The target is a fungal BolA-like protein.

Target sequence: MPVAQSHLEAQIKSKLEAEHVEVTDTSNGCGQSFEVVIVSKLFAGKPLLSRHRMVNEALKDEISQIHAFSQKTFTPEQWAAQQQ

Starting binder sequence: SRKKKLKRHLKKLKKMLKEVKKYGGNLKYMEFFNLVEKYMKGDDEGVMIAMIFAQANKGDYVKALKDAIKEVKKAIKQ

Structure prediction before any mutation:
Amino acid sequence: MPVAQSHLEAQIKSKLEAEHVEVTDTSNGCGQSFEVVIVSKLFAGKPLLSRHRMVNEALKDEISQIHAFSQKTFTPEQWAAQQQ
Amino acid sequence: SRKKKLKRHLKKLKKMLKEVKKYGGNLKYMEFFNLVEKYMKGDDEGVMIAMIFAQANKGDYVKALKDAIKEVKKAIKQ
């Protein structure tokens, strides 16, 4: 069974305490590939590999069921700067 | 030096591609991430290079490694 986009959104919000989440199914709705944007205070002070590891552990069950995954991680401050 | 750092990235990327044979030439995200963690630990620029090419190739992680190698070789010659 492919991973549902709404399930992934809910898991990200709860497990990563995300204040903003964007999920895109990059497999044309087949649930096999996703790109995510995650805004969370939990990323503060963490280098890129640590952020990826944190996300991968939080979404371990979901990621194990898909082929491709891409993540962009921001603190709220980084996200606010991105909007200018 | 920038050239020496790029040559170090190139060596790591080549080792990652060589190991990819274990997956029959087709990697899923977590297999790719495990290679990045194994070879690029403590190397934020190496991680960034790997992830940029992974995103650009939309889940073709073998091609991502090949493309990254090609671009790093190009950068070394400049």
């Amino acid at each position: 069974m492919p991973v549902a986009q709404s399930h992934l959104e809910a898991q990200i919000k709860s497990k990563l305490e995300a204040e903003h989440v964007e999920v895109t199914d990059t497999s044309n709705g087949c649930g096999q590939s996703f790109e995510v944007v995650i805004v969370s205070k939990l990323f503060a002070g963490k280098p890129l590999l640590s952020r990826h590891r944190m996300v991968n552990e939080a979404l371990k069950d979901e990621i194990s069921q898909i082929h491709a995954f891409s993540q962009k991680t921001f603190t709220p401050e980084q996200w606010a700067a991105q909007q200018q | 030096s920038r050239k020496k750092k790029l040559k170090r990235h190139l060596k790591k990327l080549k080792k990652m591609l060589k190991e990819v044979k274990k997956y029959g030439g087709n990697l899923k995200y977590m297999e790719f991430f495990n290679l990045v963690e194994k070879y690029m630990k403590g190397d934020d620029e190496g991680v960034m290079i790997a992830m940029i090419f992974a995103q650009a190739n939309k889940g073709d992680y073998v091609k991502a490694l090949k493309d990254a190698i090609k671009e790093v070789k190009k950068a070394i010659k400049q």

All structures and outcomes below are computed predictions, and none has been tested by experiment.

## Trial 1: Positions 29 and 55

Predicted affinity after mutating the binder's Y to V at position 29 and Q to Y at position 55 turns out far lower. Y29, in helix 2, lies against the target's N56, I63, A68 and F69, hydrogen bonds to N56 and Q71, and pairs its backbone with that of H67. The binder's Q55, in helix 3, only grazes the target.

The variant cannot be placed reliably on the target. Valine is probably too short to fill the tyrosine's site, though either mutation could be responsible. The starting design remains the parent sequence.

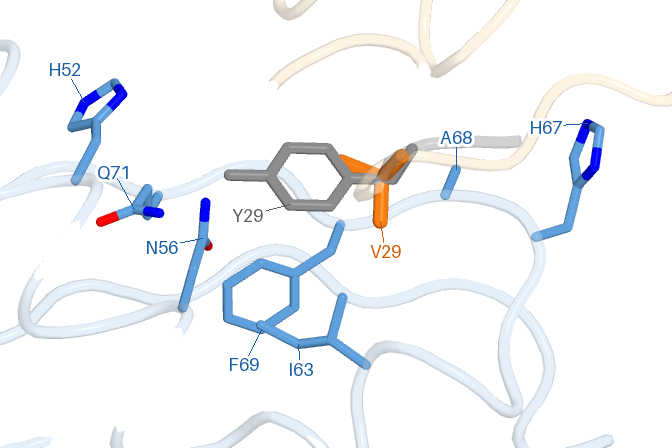
Y to V at position 29, with the old side chain gray, the new one orange, and target residues including N56, I63, F69 and Q71 blue. Dashes in these pictures mark polar contacts in a single prediction; the text follows the consensus of the predictions, so the two can differ.

## Trial 2: Position 29

Next comes Y to F at position 29 alone. This binder is predicted to bind far more weakly than the parent sequence, and again has no dependable placement. Phenylalanine keeps the ring and lacks only the hydroxyl, which suggests that the hydrogen bonds to the target's N56 and Q71 matter alongside the ring's packing. Y29 stays.

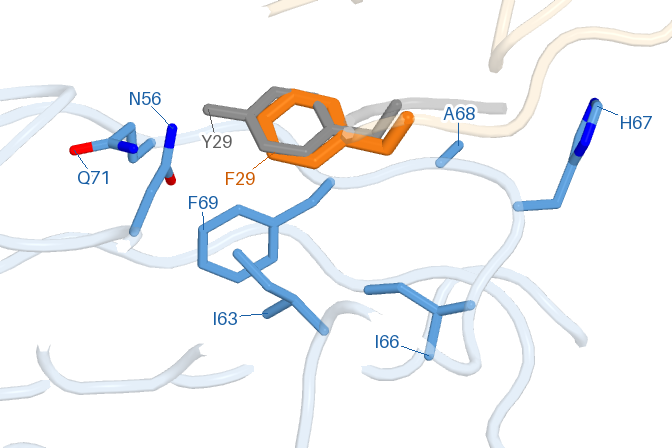
Y to F at position 29, among target residues including N56, F69 and Q71.

## Trial 3: Position 37

Introducing E to L at position 37 is expected to raise binding to the target. E37, in helix 2, forms a salt bridge with the target's R53, which leucine only brushes. Elsewhere, the backbone of binder L27 gains a hydrogen bond to target H67, and binder K28 shifts from H67 to Q65. The binder's Y29 loses its bond to target Q71, and its F33 loses contact with target L49.

An exposed salt bridge often contributes little because water competes for both charges. That may make this one dispensable, but it does not explain the gain. L37 enters the parent sequence.

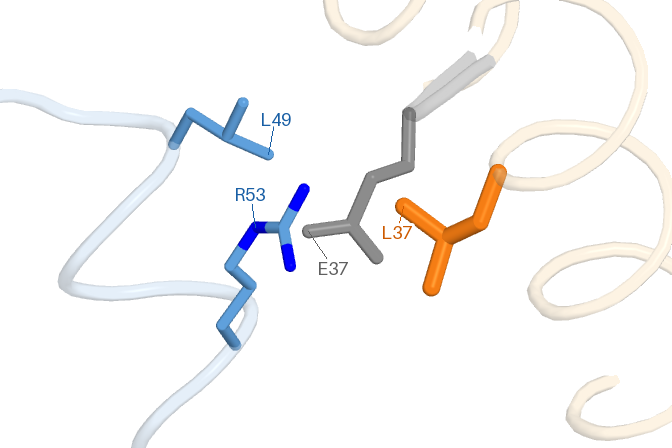
E to L at position 37, near the target's L49 and R53.

## Trial 4: Positions 9 and 28

The variant with H to F at position 9 and K to L at position 28 is predicted to gain affinity. Position 9, in helix 1, has no lasting target contact either way. In the binder's loop, L28 gives up lysine's hydrogen bond to target Q65 and rests against both Q65 and H67. The binder's Y29 and F33 gain contacts with target H52, while its K58 loses a salt bridge to target E35.

Nonpolar packing at position 28 is a plausible cause, but neither mutation is tested alone. Both are carried forward.

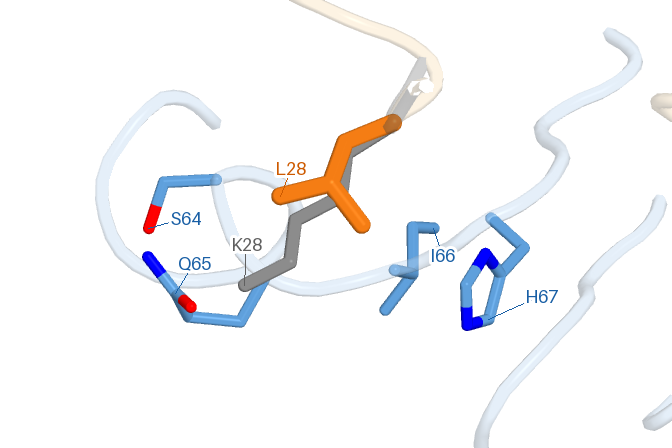
K to L at position 28, beside the target's S64, Q65, I66 and H67.

## Trial 5: Position 29

Consider Y to N at position 29, which greatly worsens modelled binding. In the parent sequence, Y29 hydrogen bonds to the target's H52 and N56 and nestles against I63, A68 and F69. With asparagine, no trustworthy complex emerges. Together with the phenylalanine result, this suggests that the site needs both a large ring and a polar group at its tip. The mutation is dropped.

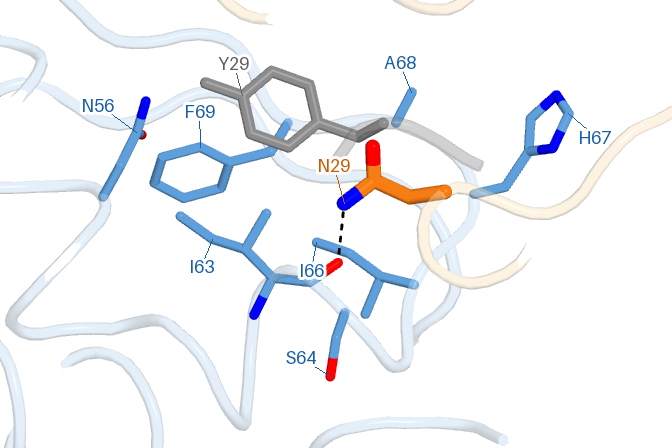
Y to N at position 29, with target residues including N56, I63, A68 and F69.

## Trial 6: Positions 9 and 36

Computed affinity following F to R at position 9 and V to A at position 36 turns out higher. Neither binder position makes steady contact with the target, before or after. Elsewhere, binder L27 regains the bond to target H67 that it lost in trial 4, and binder F33 moves from the target's H52 to L49 and R53. The binder's L28 and Y29 let go of target H67 and H52, respectively.

The contacts offer no clear explanation, although an indirect effect on how the helices sit is possible. Both mutations join the parent sequence.

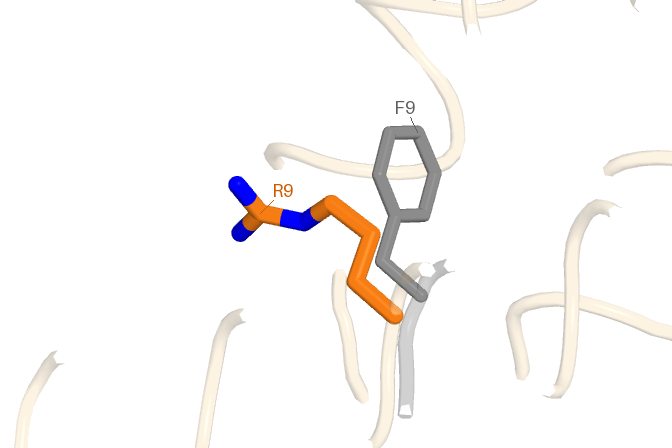
F to R at position 9, with no target residue near enough to be drawn.

## Trial 7: Positions 24 and 70

This trial evaluates G to Q at position 24 and K to A at position 70. The binder is predicted to bind about as strongly as the parent sequence. Position 24 is in a loop and position 70 in helix 4, and neither engages the target in either version, which fits a neutral result. The parent sequence is kept.

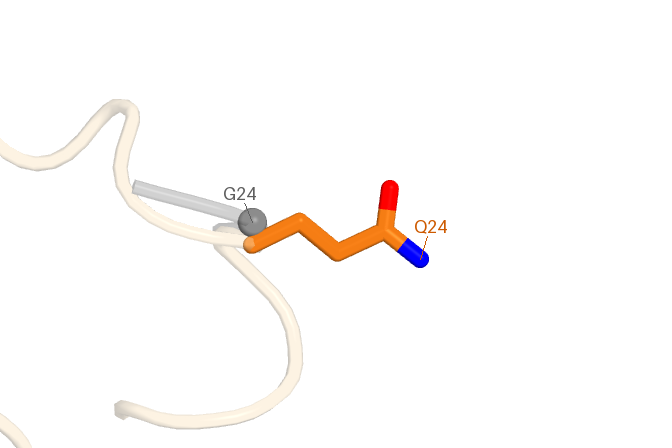
G to Q at position 24, too far from the target for any of its residues to appear.

## Trial 8: Positions 30 and 37

Introducing M to N at position 30 and L to W at position 37 is expected to lower binding sharply. M30, in helix 2, lies across the target's N56 and I63, whereas the shorter, polar asparagine reaches only I63. W37 keeps contact with target R53 and adds L49, but binder F33 loses L49, and binder Y29 loses its bond to target Q71.

Poorer packing at position 30 and crowding at position 37 could both contribute. Neither mutation is kept.

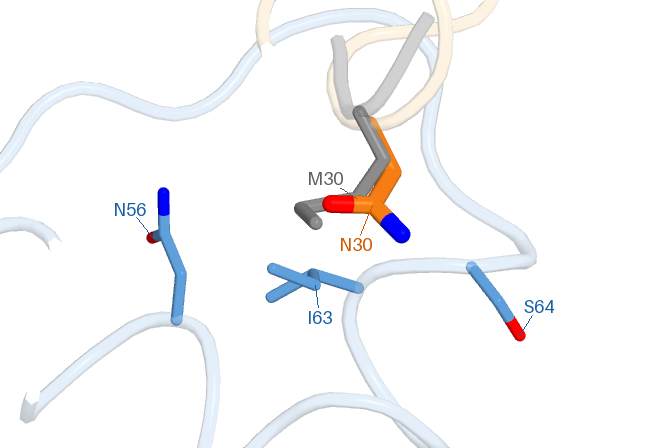
M to N at position 30, beside the target's N56, I63 and S64.

## Trial 9: Position 30

The variant with M to R at position 30 is predicted to lose a great deal of affinity. Arginine leaves the target's N56 and I63 and lies against its K60 instead. This probably exchanges useful nonpolar packing for an unfavorable approach between two positive side chains. M30 stays.

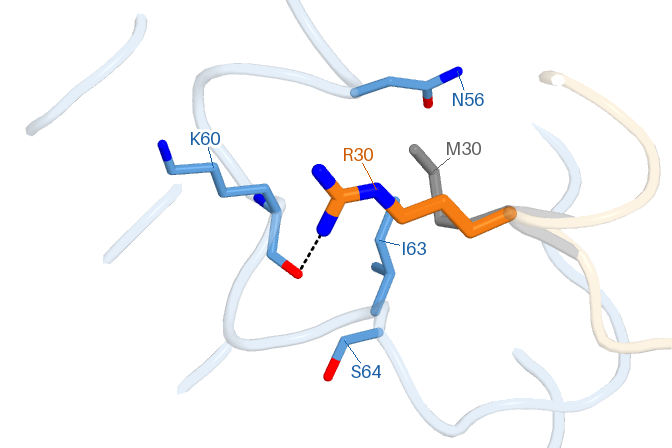
M to R at position 30, with the target's N56, K60, I63 and S64.

## Trial 10: Positions 29 and 55

Consider Y to W at position 29 with Q to P at position 55, a pair that severely weakens predicted binding. In the parent sequence, Y29 fills its usual site, and Q55 now hydrogen bonds to the target's H52, S70 and Q71 backbone.

The variant's position on the target is too uncertain to give contacts. Tryptophan may be too bulky and lacks the hydroxyl, while proline cannot donate hydrogen bonds and may distort helix 3. Their effects cannot be separated, and both are discarded.

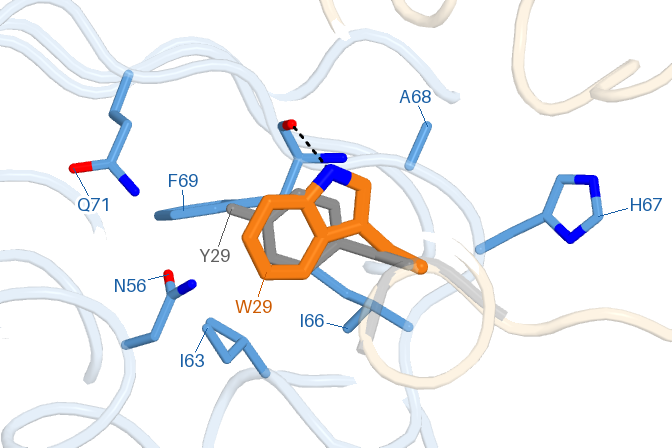
Y to W at position 29, among target residues including N56, I63, F69 and Q71.

## Trial 11: Position 44

Predicted affinity following D to L at position 44 turns out far lower. D44, in helix 3, sits against the target's L49. Leucine might seem a better partner for that nonpolar residue, yet it makes no lasting contact. The binder also loses hydrogen bonds from L27 and Y29 to target H67, and from Q55 to target Q71. Such scattered losses suggest that aspartate helps set the binder's shape or orientation. D44 stays.

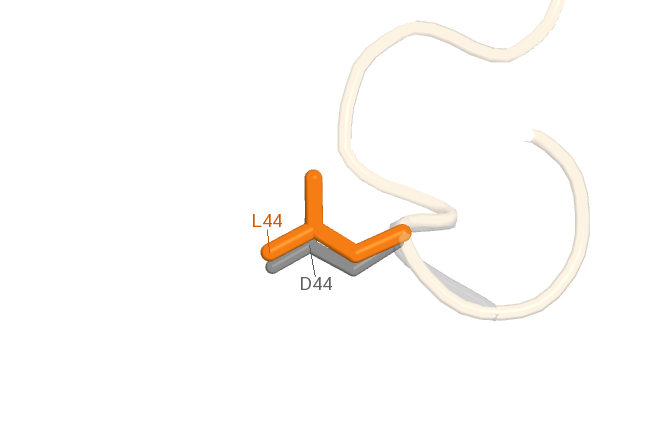
D to L at position 44, with the old binder overlaid on the new pose and no target residue close enough to draw.

## Trial 12: Position 55

With Q to I at position 55, the binder is expected to bind more weakly than the parent sequence. Isoleucine still touches the target's S70, but the hydrogen bonds to H52, S70 and the Q71 backbone disappear. This polar patch appears to prefer an amide, which can both donate and accept hydrogen bonds. Q55 is retained.

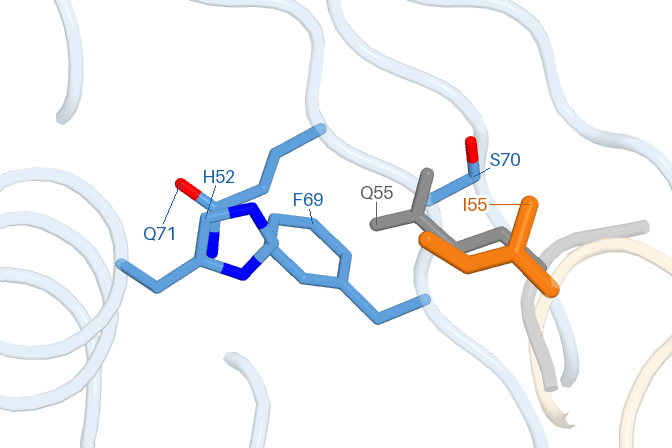
Q to I at position 55, near the target's H52, F69, S70 and Q71.

## Trial 13: Position 30

Introducing M to K at position 30 greatly lowers computed binding. Lysine abandons the target's N56 and I63 and merely skims S64, while binder F33 loses contact with target R53. As with arginine, length and flexibility seem insufficient when the side chain carries a charge. The parent sequence is unchanged.

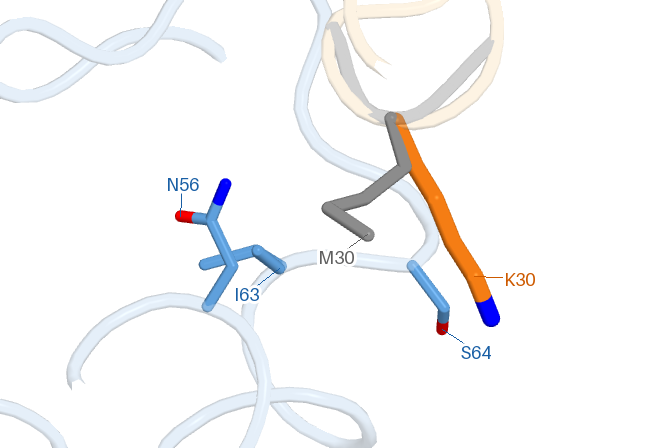
M to K at position 30, beside the target's N56, I63 and S64.

## Trial 14: Positions 28 and 44

The variant with L to V at position 28 and D to I at position 44 suffers a large loss of predicted affinity. V28 keeps contact with the target's Q65 and adds I66 and H67, and I44 still meets target L49. Binder L27 loses its bond to target H67, but that also happens in the favorable trial 4.

The contacts therefore explain little. Removing D44 is a reasonable suspect given trial 11, although valine may contribute. Neither mutation is kept.

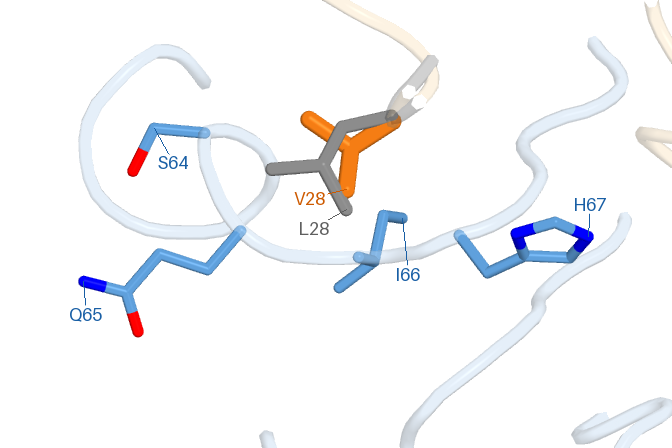
L to V at position 28, alongside the target's S64, Q65, I66 and H67.

## Trial 15: Positions 37 and 58

Consider L to F at position 37 with K to Q at position 58, which together worsen modelled binding. Like tryptophan earlier, F37 reaches the target's L49 as well as R53, while binder F33 loses L49. In a binder loop, K58 lightly touches the target's E35, H67 and A68, and glutamine grazes only A68.

A ring at position 37 may compete with F33, or the lost charge near target E35 may matter. The parent sequence stands.

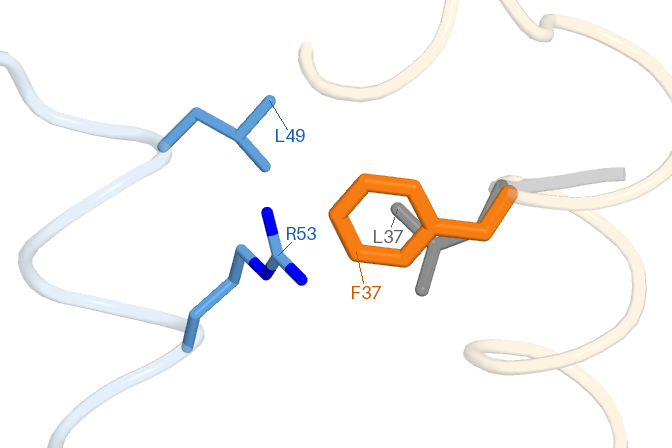
L to F at position 37, with the target's L49 and R53.

## Trial 16: Position 48

Computed affinity following M to D at position 48 turns out lower. The binder's M48, in helix 3, covers the target's L48, L49 and H52. Aspartate keeps contact with L48 and hydrogen bonds to the L49 backbone, but loses the other packing. The new bond apparently fails to repay the cost of placing a short, charged side chain beside leucines. M48 stays.

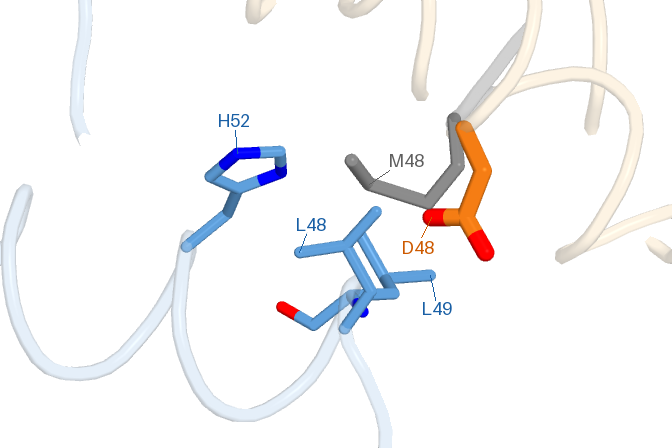
M to D at position 48, facing the target's L48, L49 and H52.

## Trial 17: Position 48

This trial evaluates M to H at position 48. The binder is predicted to bind far more weakly than the parent sequence. Histidine touches only the target's L48, giving up L49 and H52, and binder F33 also loses L49. A rigid, polar ring probably cannot follow this surface as flexible methionine does. The mutation is dropped.

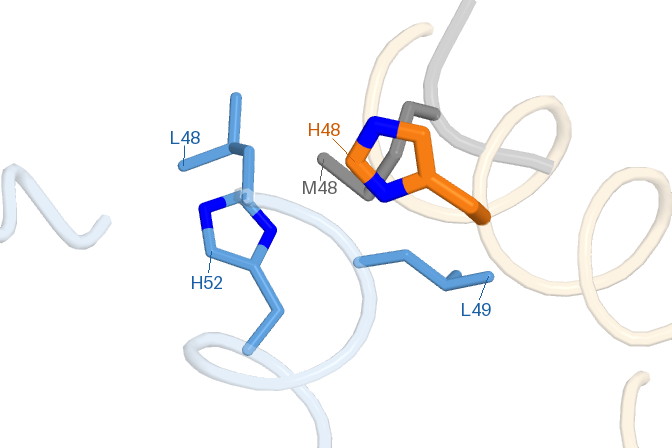
M to H at position 48, beside the target's L48, L49 and H52.

## The resulting design

The best design comes from trial 6 and is predicted to bind far better than the start, with a confidently modelled interface. It carries H to R at position 9, K to L at position 28, V to A at position 36 and E to L at position 37.

Final binder sequence: SRKKKLKRRLKKLKKMLKEVKKYGGNLLYMEFFNLALKYMKGDDEGVMIAMIFAQANKGDYVKALKDAIKEVKKAIKQ

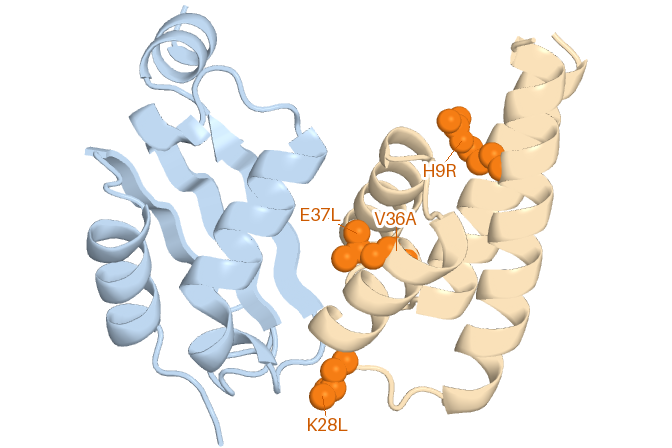
The final complex, with the target pale blue, the binder pale orange and side chains that differ from the start as orange spheres.

The predictions favor tyrosine at binder position 29, with its ring against the target's I63, A68 and F69 and hydrogen bonds to N56 and Q71. The backbones of binder L27, Y29 and G59 hold the neighboring target loop at H67. Flexible, nonpolar methionine is favored at position 30, against target N56 and I63, and at position 48, against target L48, L49 and H52. Glutamine suits position 55, facing the target's polar H52 and S70.

Near the target's L49 and R53, where binder F33 also sits, the predictions favor aspartate at position 44 and leucine over glutamate at position 37. The binder's R9, L28 and A36 are supported only by paired mutations. The changes to avoid are replacing Y29, even with phenylalanine, putting charged or polar residues at positions 30 and 48, and making positions 44 or 55 hydrophobic. Aromatic residues at position 37 also look unfavorable, though they are only tried alongside other mutations.